Interviewer: The target is a GIY-YIG nuclease family protein from Rhodobacterales: MAIDRRAARAAWKQRDEIWTIYAARTGGQVWVGVTRDVEAIRNRLSFTLRMQDCRTKGMQAAWDGNLEIEALEELDPTLSPMARRDTAQERRDHWCETLGATAIEA

The starting binder is a nanobody: QVQLVESGGGLVQAGGSLRLSCAASGRTLDNFIVGWFRQAPGKEREIVGAIYWKYGVAYYADSVRGRVTISRDYAQNTVYLQMNSLKPEDTAVYYCAAVERGYLRRNLGEEDFDYWGQGTQVTVSS

Predicted starting complex, target first:
Amino acid sequence: MAIDRRAARAAWKQRDEIWTIYAARTGGQVWVGVTRDVEAIRNRLSFTLRMQDCRTKGMQAAWDGNLEIEALEELDPTLSPMARRDTAQERRDHWCETLGATAIEA
Amino acid sequence: QVQLVESGGGLVQAGGSLRLSCAASGRTLDNFIVGWFRQAPGKEREIVGAIYWKYGVAYYADSVRGRVTISRDYAQNTVYLQMNSLKPEDTAVYYCAAVERGYLRRNLGEEDFDYWGQGTQVTVSS
């Protein structure tokens, strides 16, 4: 019951675009970014790091062969596009302050 | 496997302040989201706000924004709800709830939480 309702609620909410604040960790350093697809960001960062072509500020230099991606906060999908961008920046910066992280620019 | 016990409810005059506590036991709350809910007579239970225990980051429902603060005491395994500028419309039974999720989400409802306390009554008189 609870698992089914949780899954159904997640599927219902997925019909709207979900922006997610995430942390990326490697080499003892932390970055915080915003994505519409956490798994896509994991794959892109992992691939570009292995190819020595990661353009996220400071991440290639810090890379220690491991990359951890952690979802931190899903934003309200009912916000207008402008409000969503403003909120994403505010929440990303708040998480950066909390984690001592470098912000990932869009 | 998580037990939650609310306390701190009572009668308070409009404009006053009150702090509720939610003591947790049974498991560590490392990747838990702890939420505060309330249910006024004849109304559905609604979220007041939630906190990501691990990082201490919280959010609040619009209806209470600016008047409440959610915090946690790591050593006492306790989450707090500080309410200021109380109004008669804040009269409700307040519940804490918890779920092992590993991230915050703004539109959490009661069906998203696995563990519940028994509730504590808050009555705001005019």
């Amino acid at each position: 019951m609870a698992i089914d309702r949780r899954a159904a609620r997640a599927a219902w909410k997925q019909r709207d675009e979900i922006w997610t604040i995430y942390a990326a960790r490697t080499g003892g350093q932390v970055w915080v970014g915003v994505t519409r697809d956490v798994e896509a960001i994991r794959n892109r960062l992992s691939f570009t790091l292995r190819m020595q072509d990661c353009r996220t500020k400071g991440m290639q230099a810090a890379w220690d062969g491991n990359l951890e991606i952690e979802a931190l906060e899903e934003l309200d999908p009912t916000l207008s596009p402008m409000a969503r961008r403003d909120t994403a920046q505010e929440r990303r910066d708040h998480w950066c302050e909390t984690l001592g992280a470098t912000a990932i620019e869009a | 496997q998580v037990q939650l016990v609310e306390s701190g409810g009572g009668l308070v005059q409009a404009g006053g302040s009150l702090r509720l506590s939610c003591a947790a036991s049974g498991r560590t709350l490392d990747n838990f989201i702890v939420g505060w809910f309330r249910q006024a007579p004849g109304k559905e239970r609604e979220i007041v706000g939630a906190i990501y225990w691990k990082y201490g980051v919280a959010y609040y429902a619009d209806s209470v924004r600016g008047r409440v603060t959610i915090s946690r005491d790591y050593a006492q395994n306790t989450v707090y709800l500080q309410m200021n500028s109380l109004k008669p419309e804040d009269t409700a039974v307040y519940y804490c709830a918890a779920v092992e999720r590993g991230y915050l989400r703004r539109n959490l409802g009661e069906e998203d939480f696995d563990y519940w306390g028994q509730g504590t009554q808050v009555t705001v008189s005019s």

Where do they meet?

Designer: Numbering each chain sequentially, the site centres on the target's Glu70 to Glu74 strand, the following loop and a helix carrying Trp95. The binder's CDR2 covers the helix and Glu70, while CDR3 runs along the strand. All structures and binding changes here are computed from modelled interfaces, not measured.

Interviewer: What do the binder edits Tyr55Met and Gly102Thr do?

Designer: They are expected to hurt badly. Binder Tyr55 hydrogen-bonds to target Arg25 and Glu70 and rests against Leu72, Trp95 and Leu99, while binder Gly102 only grazes target Ala71. The variant cannot be placed reliably. Losing tyrosine's ring and hydroxyl may be why, but neither edit is isolated.

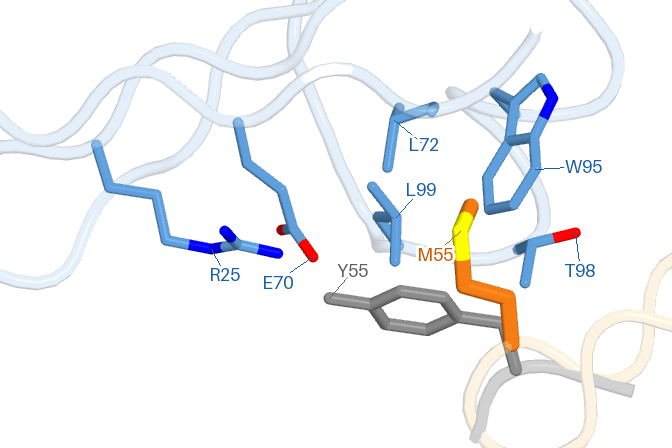
Tyr55Met overlaid on the baseline pose near target Arg25, Glu70 and Trp95, with the old side chain gray, the new orange and target residues blue. Here and below, any dashes link polar atoms that lie close in one sampled model; the text counts only contacts that most of the models share.

Interviewer: And Tyr52Arg with Arg106Ser?

Designer: That design is predicted to be harmless, without gain, so the baseline stays. Binder residue 52 trades contact with target Trp95 for a Glu70 salt bridge and hydrogen bonds to the strand's backbone. Binder Ser106 replaces loop packing with hydrogen bonds to the backbone of target Glu74 and Asp76. However, binder Lys54 loses its own bridge to target Glu70, so gains and losses may cancel.

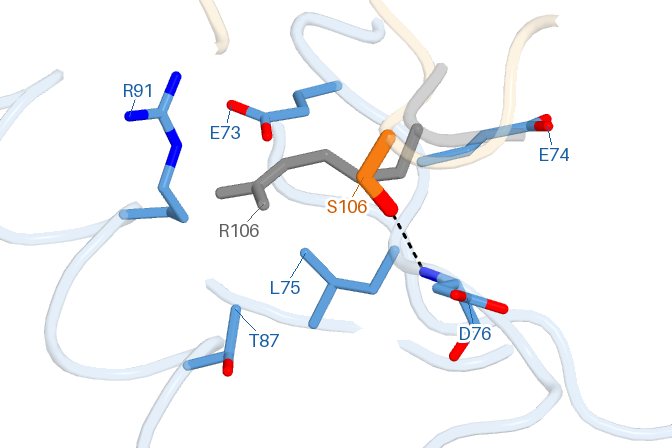
Arg106Ser beside target Glu74, Leu75 and Asp76.

Interviewer: What about Arg106Lys?

Designer: It is predicted to be harmful. Arginine lies against target Leu75 and Asp76, whereas lysine keeps only Asp76. The charge is unchanged, suggesting that arginine's broad, flat tip fits this loop better.

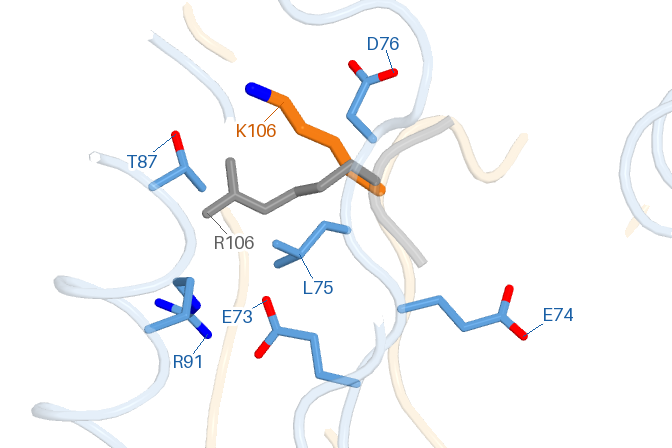
Arg106Lys beside target Leu75 and Asp76.

Interviewer: How do Tyr52Trp and Tyr55Met fare?

Designer: They are predicted to destabilize the complex greatly. Both binder tyrosines contact target Trp95, and no dependable pose emerges without them. Both designs containing Met55 fare poorly, which casts suspicion on it, though the bulkier Trp52 could contribute.

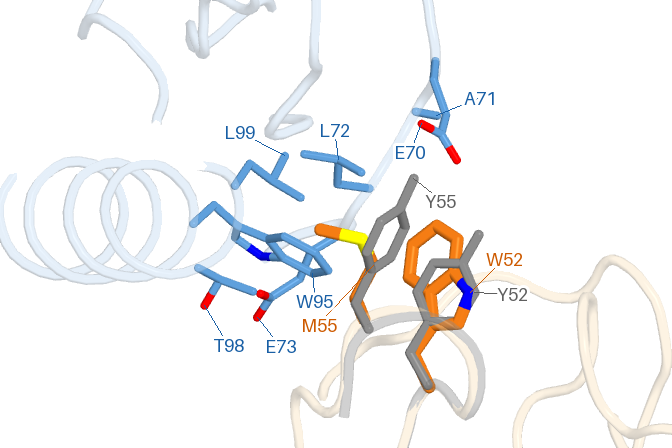
Tyr52Trp and Tyr55Met overlaid on the baseline pose near target Glu70, Leu72 and Trp95.

Interviewer: What happens with Asn107Asp?

Designer: This is expected to help, and it becomes the baseline. The asparagine merely brushes target Pro77. The aspartate forms a salt bridge with target Arg9, contacts Trp12 and makes a backbone hydrogen bond to Arg5. Binder Glu111 and Asp112 also gain bridges to target Arg5. Matching this positive patch plausibly outweighs sitting near the target's negative Glu74.

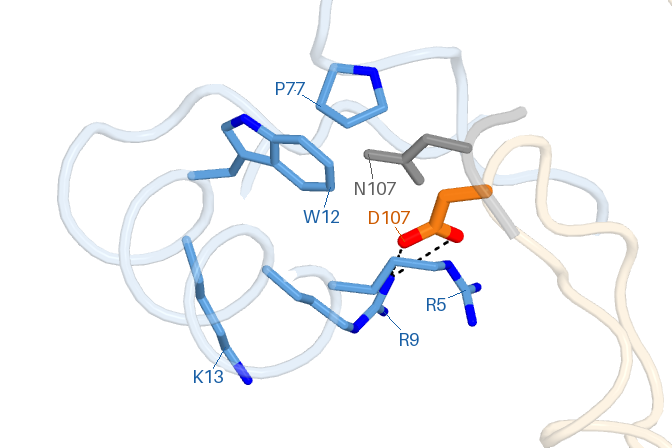
Asn107Asp with target Arg5, Arg9, Trp12 and Pro77.

Interviewer: And Tyr103Trp with Gly109Asp?

Designer: The pair is expected to hurt. Binder Trp103 gains a hydrogen bond to target Glu74 but gives up Ala71. Binder Asp109 meets target Arg6, where glycine only skims Arg5, and binder Asp107 loses its hydrogen bond to target Arg5. The new contacts apparently fail to repay the losses.

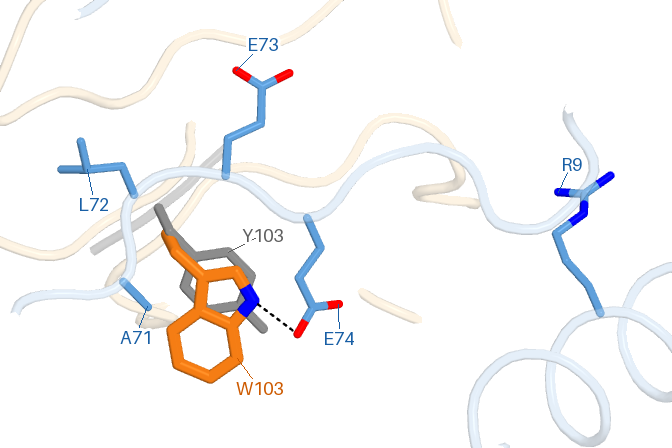
Tyr103Trp beside target Ala71, Leu72 and Glu74.

Interviewer: What does Leu104Phe do?

Designer: On this baseline it is predicted to be very harmful. Either residue hydrogen-bonds, backbone to backbone, with target Leu72 and Glu74 and leans on Glu73. But the binder shifts, and its Ala58 loses a backbone hydrogen bond to target Arg91. The larger ring may be hard to accommodate in this setting.

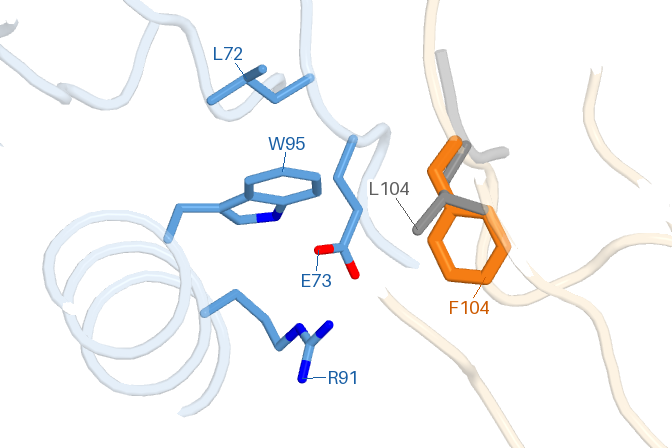
Leu104Phe among target Leu72, Glu73, Arg91 and Trp95.

Interviewer: How about Tyr103Val?

Designer: It is predicted to destabilize the complex. Valine keeps target Ala71 and Glu74 but exchanges Leu72 for Glu73. Binder Arg106 loses its salt bridge to target Glu73 and backbone bond to Glu74, and binder Ala58 loses target Arg91, so the cost may arise away from the edit.

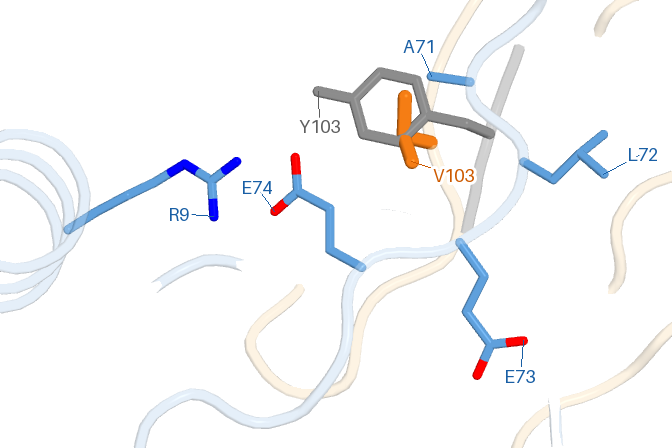
Tyr103Val along target Ala71 to Glu74.

Interviewer: And Asp112Tyr?

Designer: That is expected to hurt severely. Binder Asp112 forms a salt bridge with target Arg5, while tyrosine finds no lasting partner. Removing the charge probably loosens the hold on the positive patch. Binder Arg106 also loses its bridge to target Glu73.

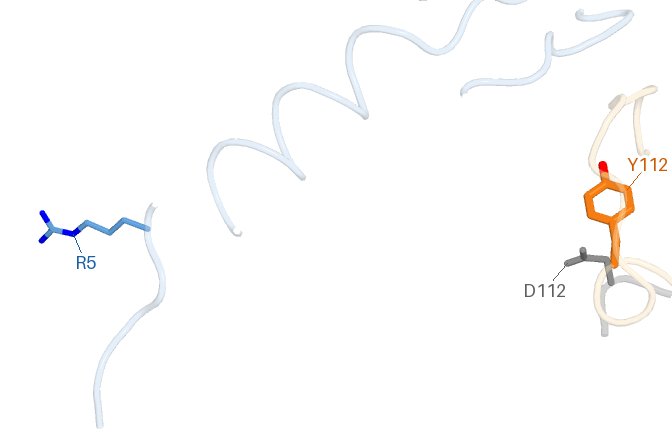
Asp112Tyr near target Arg5.

Interviewer: What comes of Lys54Asn with Ala58Tyr?

Designer: Together they are predicted to be very harmful. In the baseline, binder Lys54 just reaches target Glu70, and binder Ala58 has its backbone bond to target Arg91. The variant has no trustworthy pose, so contacts cannot distinguish lost charge from added bulk.

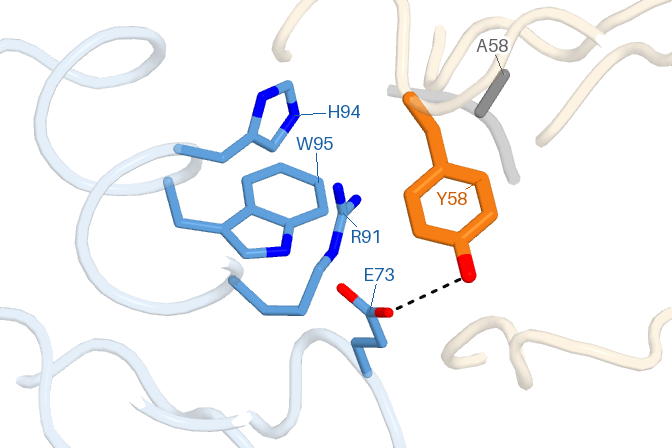
Ala58Tyr near target Arg91, His94 and Trp95.

Interviewer: What about Tyr103Arg?

Designer: It is predicted to destabilize the complex sharply. Tyrosine covers target Ala71, Leu72 and Glu74, and with arginine the binder's placement becomes uncertain. Despite the nearby glutamates, this spot may prefer an uncharged packing surface.

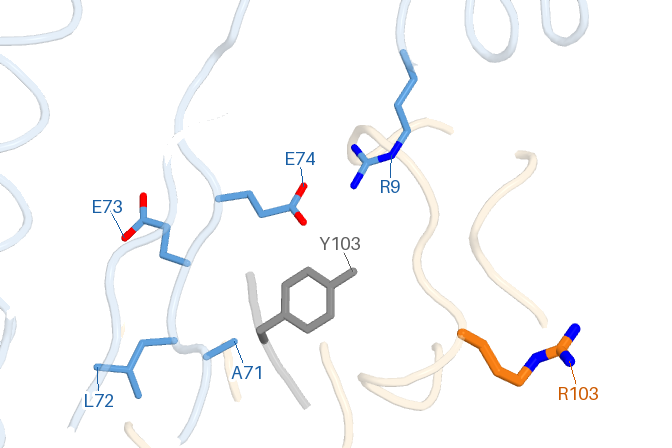
Tyr103Arg overlaid on the baseline pose near target Arg9 and Ala71 to Glu74.

Interviewer: And Tyr103Val with Asp107Tyr?

Designer: This design is predicted to be helpful, and both edits enter the baseline. Binder Val103 contacts the whole target stretch from Ala71 to Glu74, adding Glu73. Binder Tyr107 leaves the positive patch to lie against target Asp76 and Pro77. Binder Arg105 escapes the like charges of target Arg5 and Arg9 and bridges to Glu74.

Since Tyr103Val alone is expected to hurt, Tyr107 makes the difference alongside valine, perhaps because aromatic rings pack well against proline and the repulsion from target Glu74 disappears.

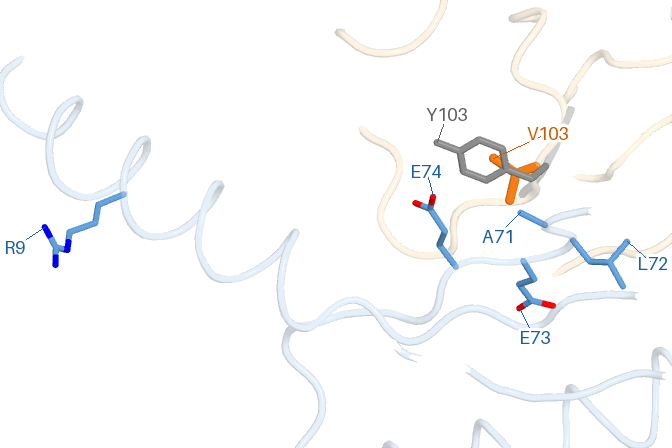
Tyr103Val beside target Ala71, Leu72, Glu73 and Glu74.

Interviewer: How do Leu104Phe and Glu111Pro fare?

Designer: They are expected to hurt greatly. Binder Leu104 pairs with the target strand, Glu111 now has no consistent target contact, and the variant yields no reliable arrangement. Proline could distort CDR3 by restricting its backbone, but the contacts do not settle the cause.

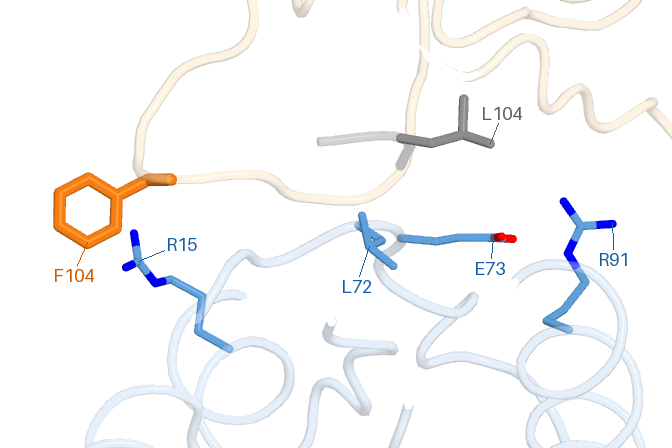
Leu104Phe overlaid on the baseline pose near target Leu72, Glu73 and Arg91.

Interviewer: What about Ala58Ile with Gly102Leu?

Designer: These are predicted to be strongly harmful. Binder residue 58 loses its backbone bond to target Arg91, while binder Leu102, much like glycine, only skims the strand. Binder Val57 and Val103 lose target Thr98 and Leu72, respectively. The extra bulk seems to disturb neighbours while adding little.

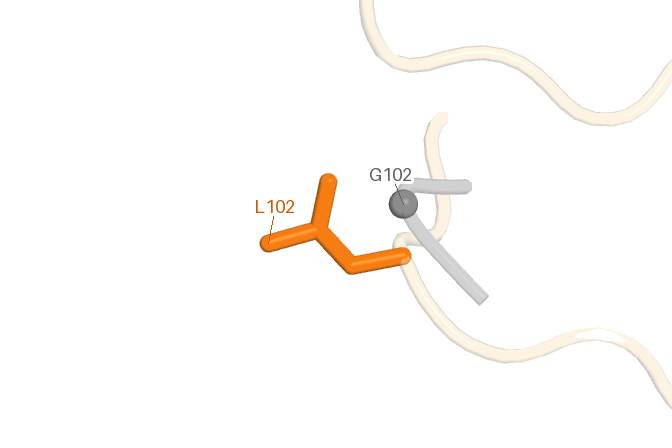
Gly102Leu, with no target residue close enough to draw.

Interviewer: And Val34Ile with Leu104Phe?

Designer: The combination is predicted to stabilize the complex and becomes the baseline. Binder residue 34, in CDR1, has no persistent target contact before or after, and Phe104 keeps leucine's strand contacts. Binder Val57 gains target His94 and binder Arg106 gains target Arg91, though the backbone bonds from binder Ala58 and Arg106 go.

Ile34 might help accommodate the ring from within the nanobody. However, positions 103 and 107 also differ from the design testing Leu104Phe alone, so the credit is uncertain.

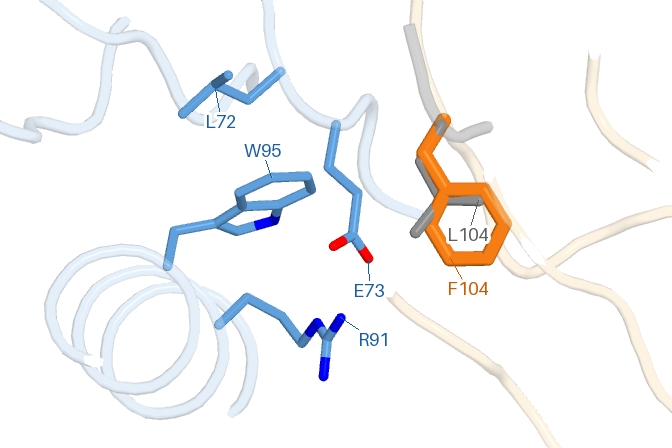
Leu104Phe with target Leu72, Glu73, Arg91 and Trp95.

Interviewer: What do Val57Ile and Val103Leu do?

Designer: They are expected to hurt a great deal. Binder Val57 sits against target His94 and Trp95, and binder Val103 against the strand. Enlarging both leaves no credible pose, suggesting that at least one site is sensitive to shape.

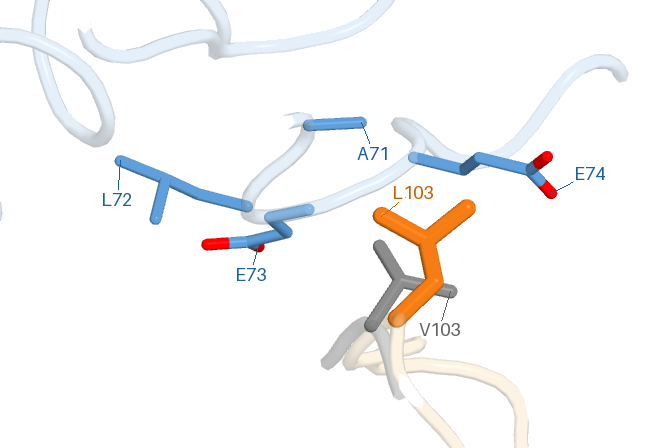
Val103Leu beside target Ala71 to Glu74.

Interviewer: And Lys54Ser?

Designer: It is predicted to be highly harmful. Lysine forms a salt bridge with target Glu70, which short, neutral serine cannot replace. The binder moves, losing contacts with target Leu72, Arg91 and Leu75 through CDR3, so the bridge may help position the whole interface.

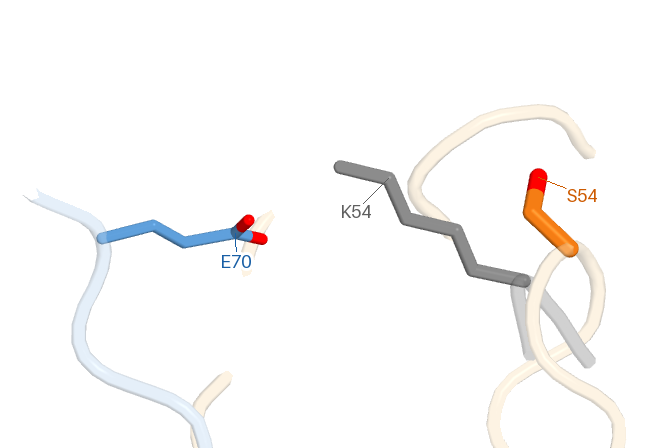
Lys54Ser near target Glu70.

Interviewer: Which design comes out best overall?

Designer: The one carrying Val34Ile, Tyr103Val, Leu104Phe and Asn107Tyr, which together are predicted to stabilize the complex greatly relative to the start: QVQLVESGGGLVQAGGSLRLSCAASGRTLDNFIIGWFRQAPGKEREIVGAIYWKYGVAYYADSVRGRVTISRDYAQNTVYLQMNSLKPEDTAVYYCAAVERGVFRRYLGEEDFDYWGQGTQVTVSS

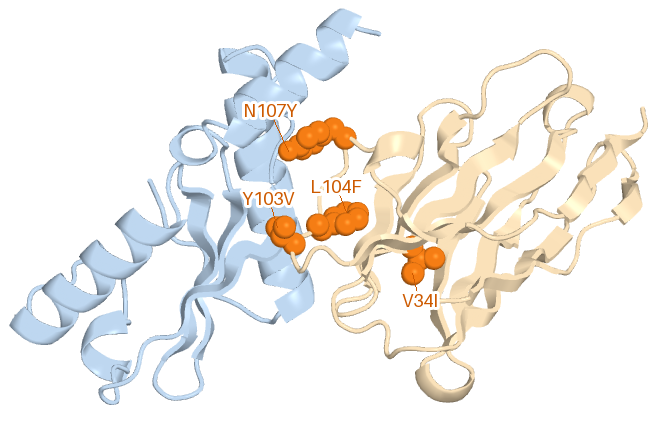
The whole final complex, with the target pale blue, the binder pale orange and side chains differing from the start as orange spheres.

Interviewer: So what does this target want from a binder?

Designer: In CDR2, the predictions favor a positive Lys54 facing target Glu70, and Tyr55 offering its hydroxyl to target Arg25 and Glu70 and its ring to Leu72, Trp95 and Leu99. Binder Tyr52 and a compact Val57 complete the cover over target Trp95.

In CDR3, they favor backbone pairing between residue 104 and target Leu72 and Glu74, an uncharged 103, arginines at 105 and 106 beside the acidic strand, and tyrosine at 107 against target Leu75 to Pro77. Context matters: binder Val103 is favored alongside Tyr107, and Phe104 only in the design that also has both of those and Ile34.

They argue against arginine at binder 103, lysine at 106, and removing a salt bridge without a replacement. More tentatively, since the evidence comes from paired edits, they discourage replacing Tyr55, putting proline at 111, or adding bulk at 57, 58 and 102.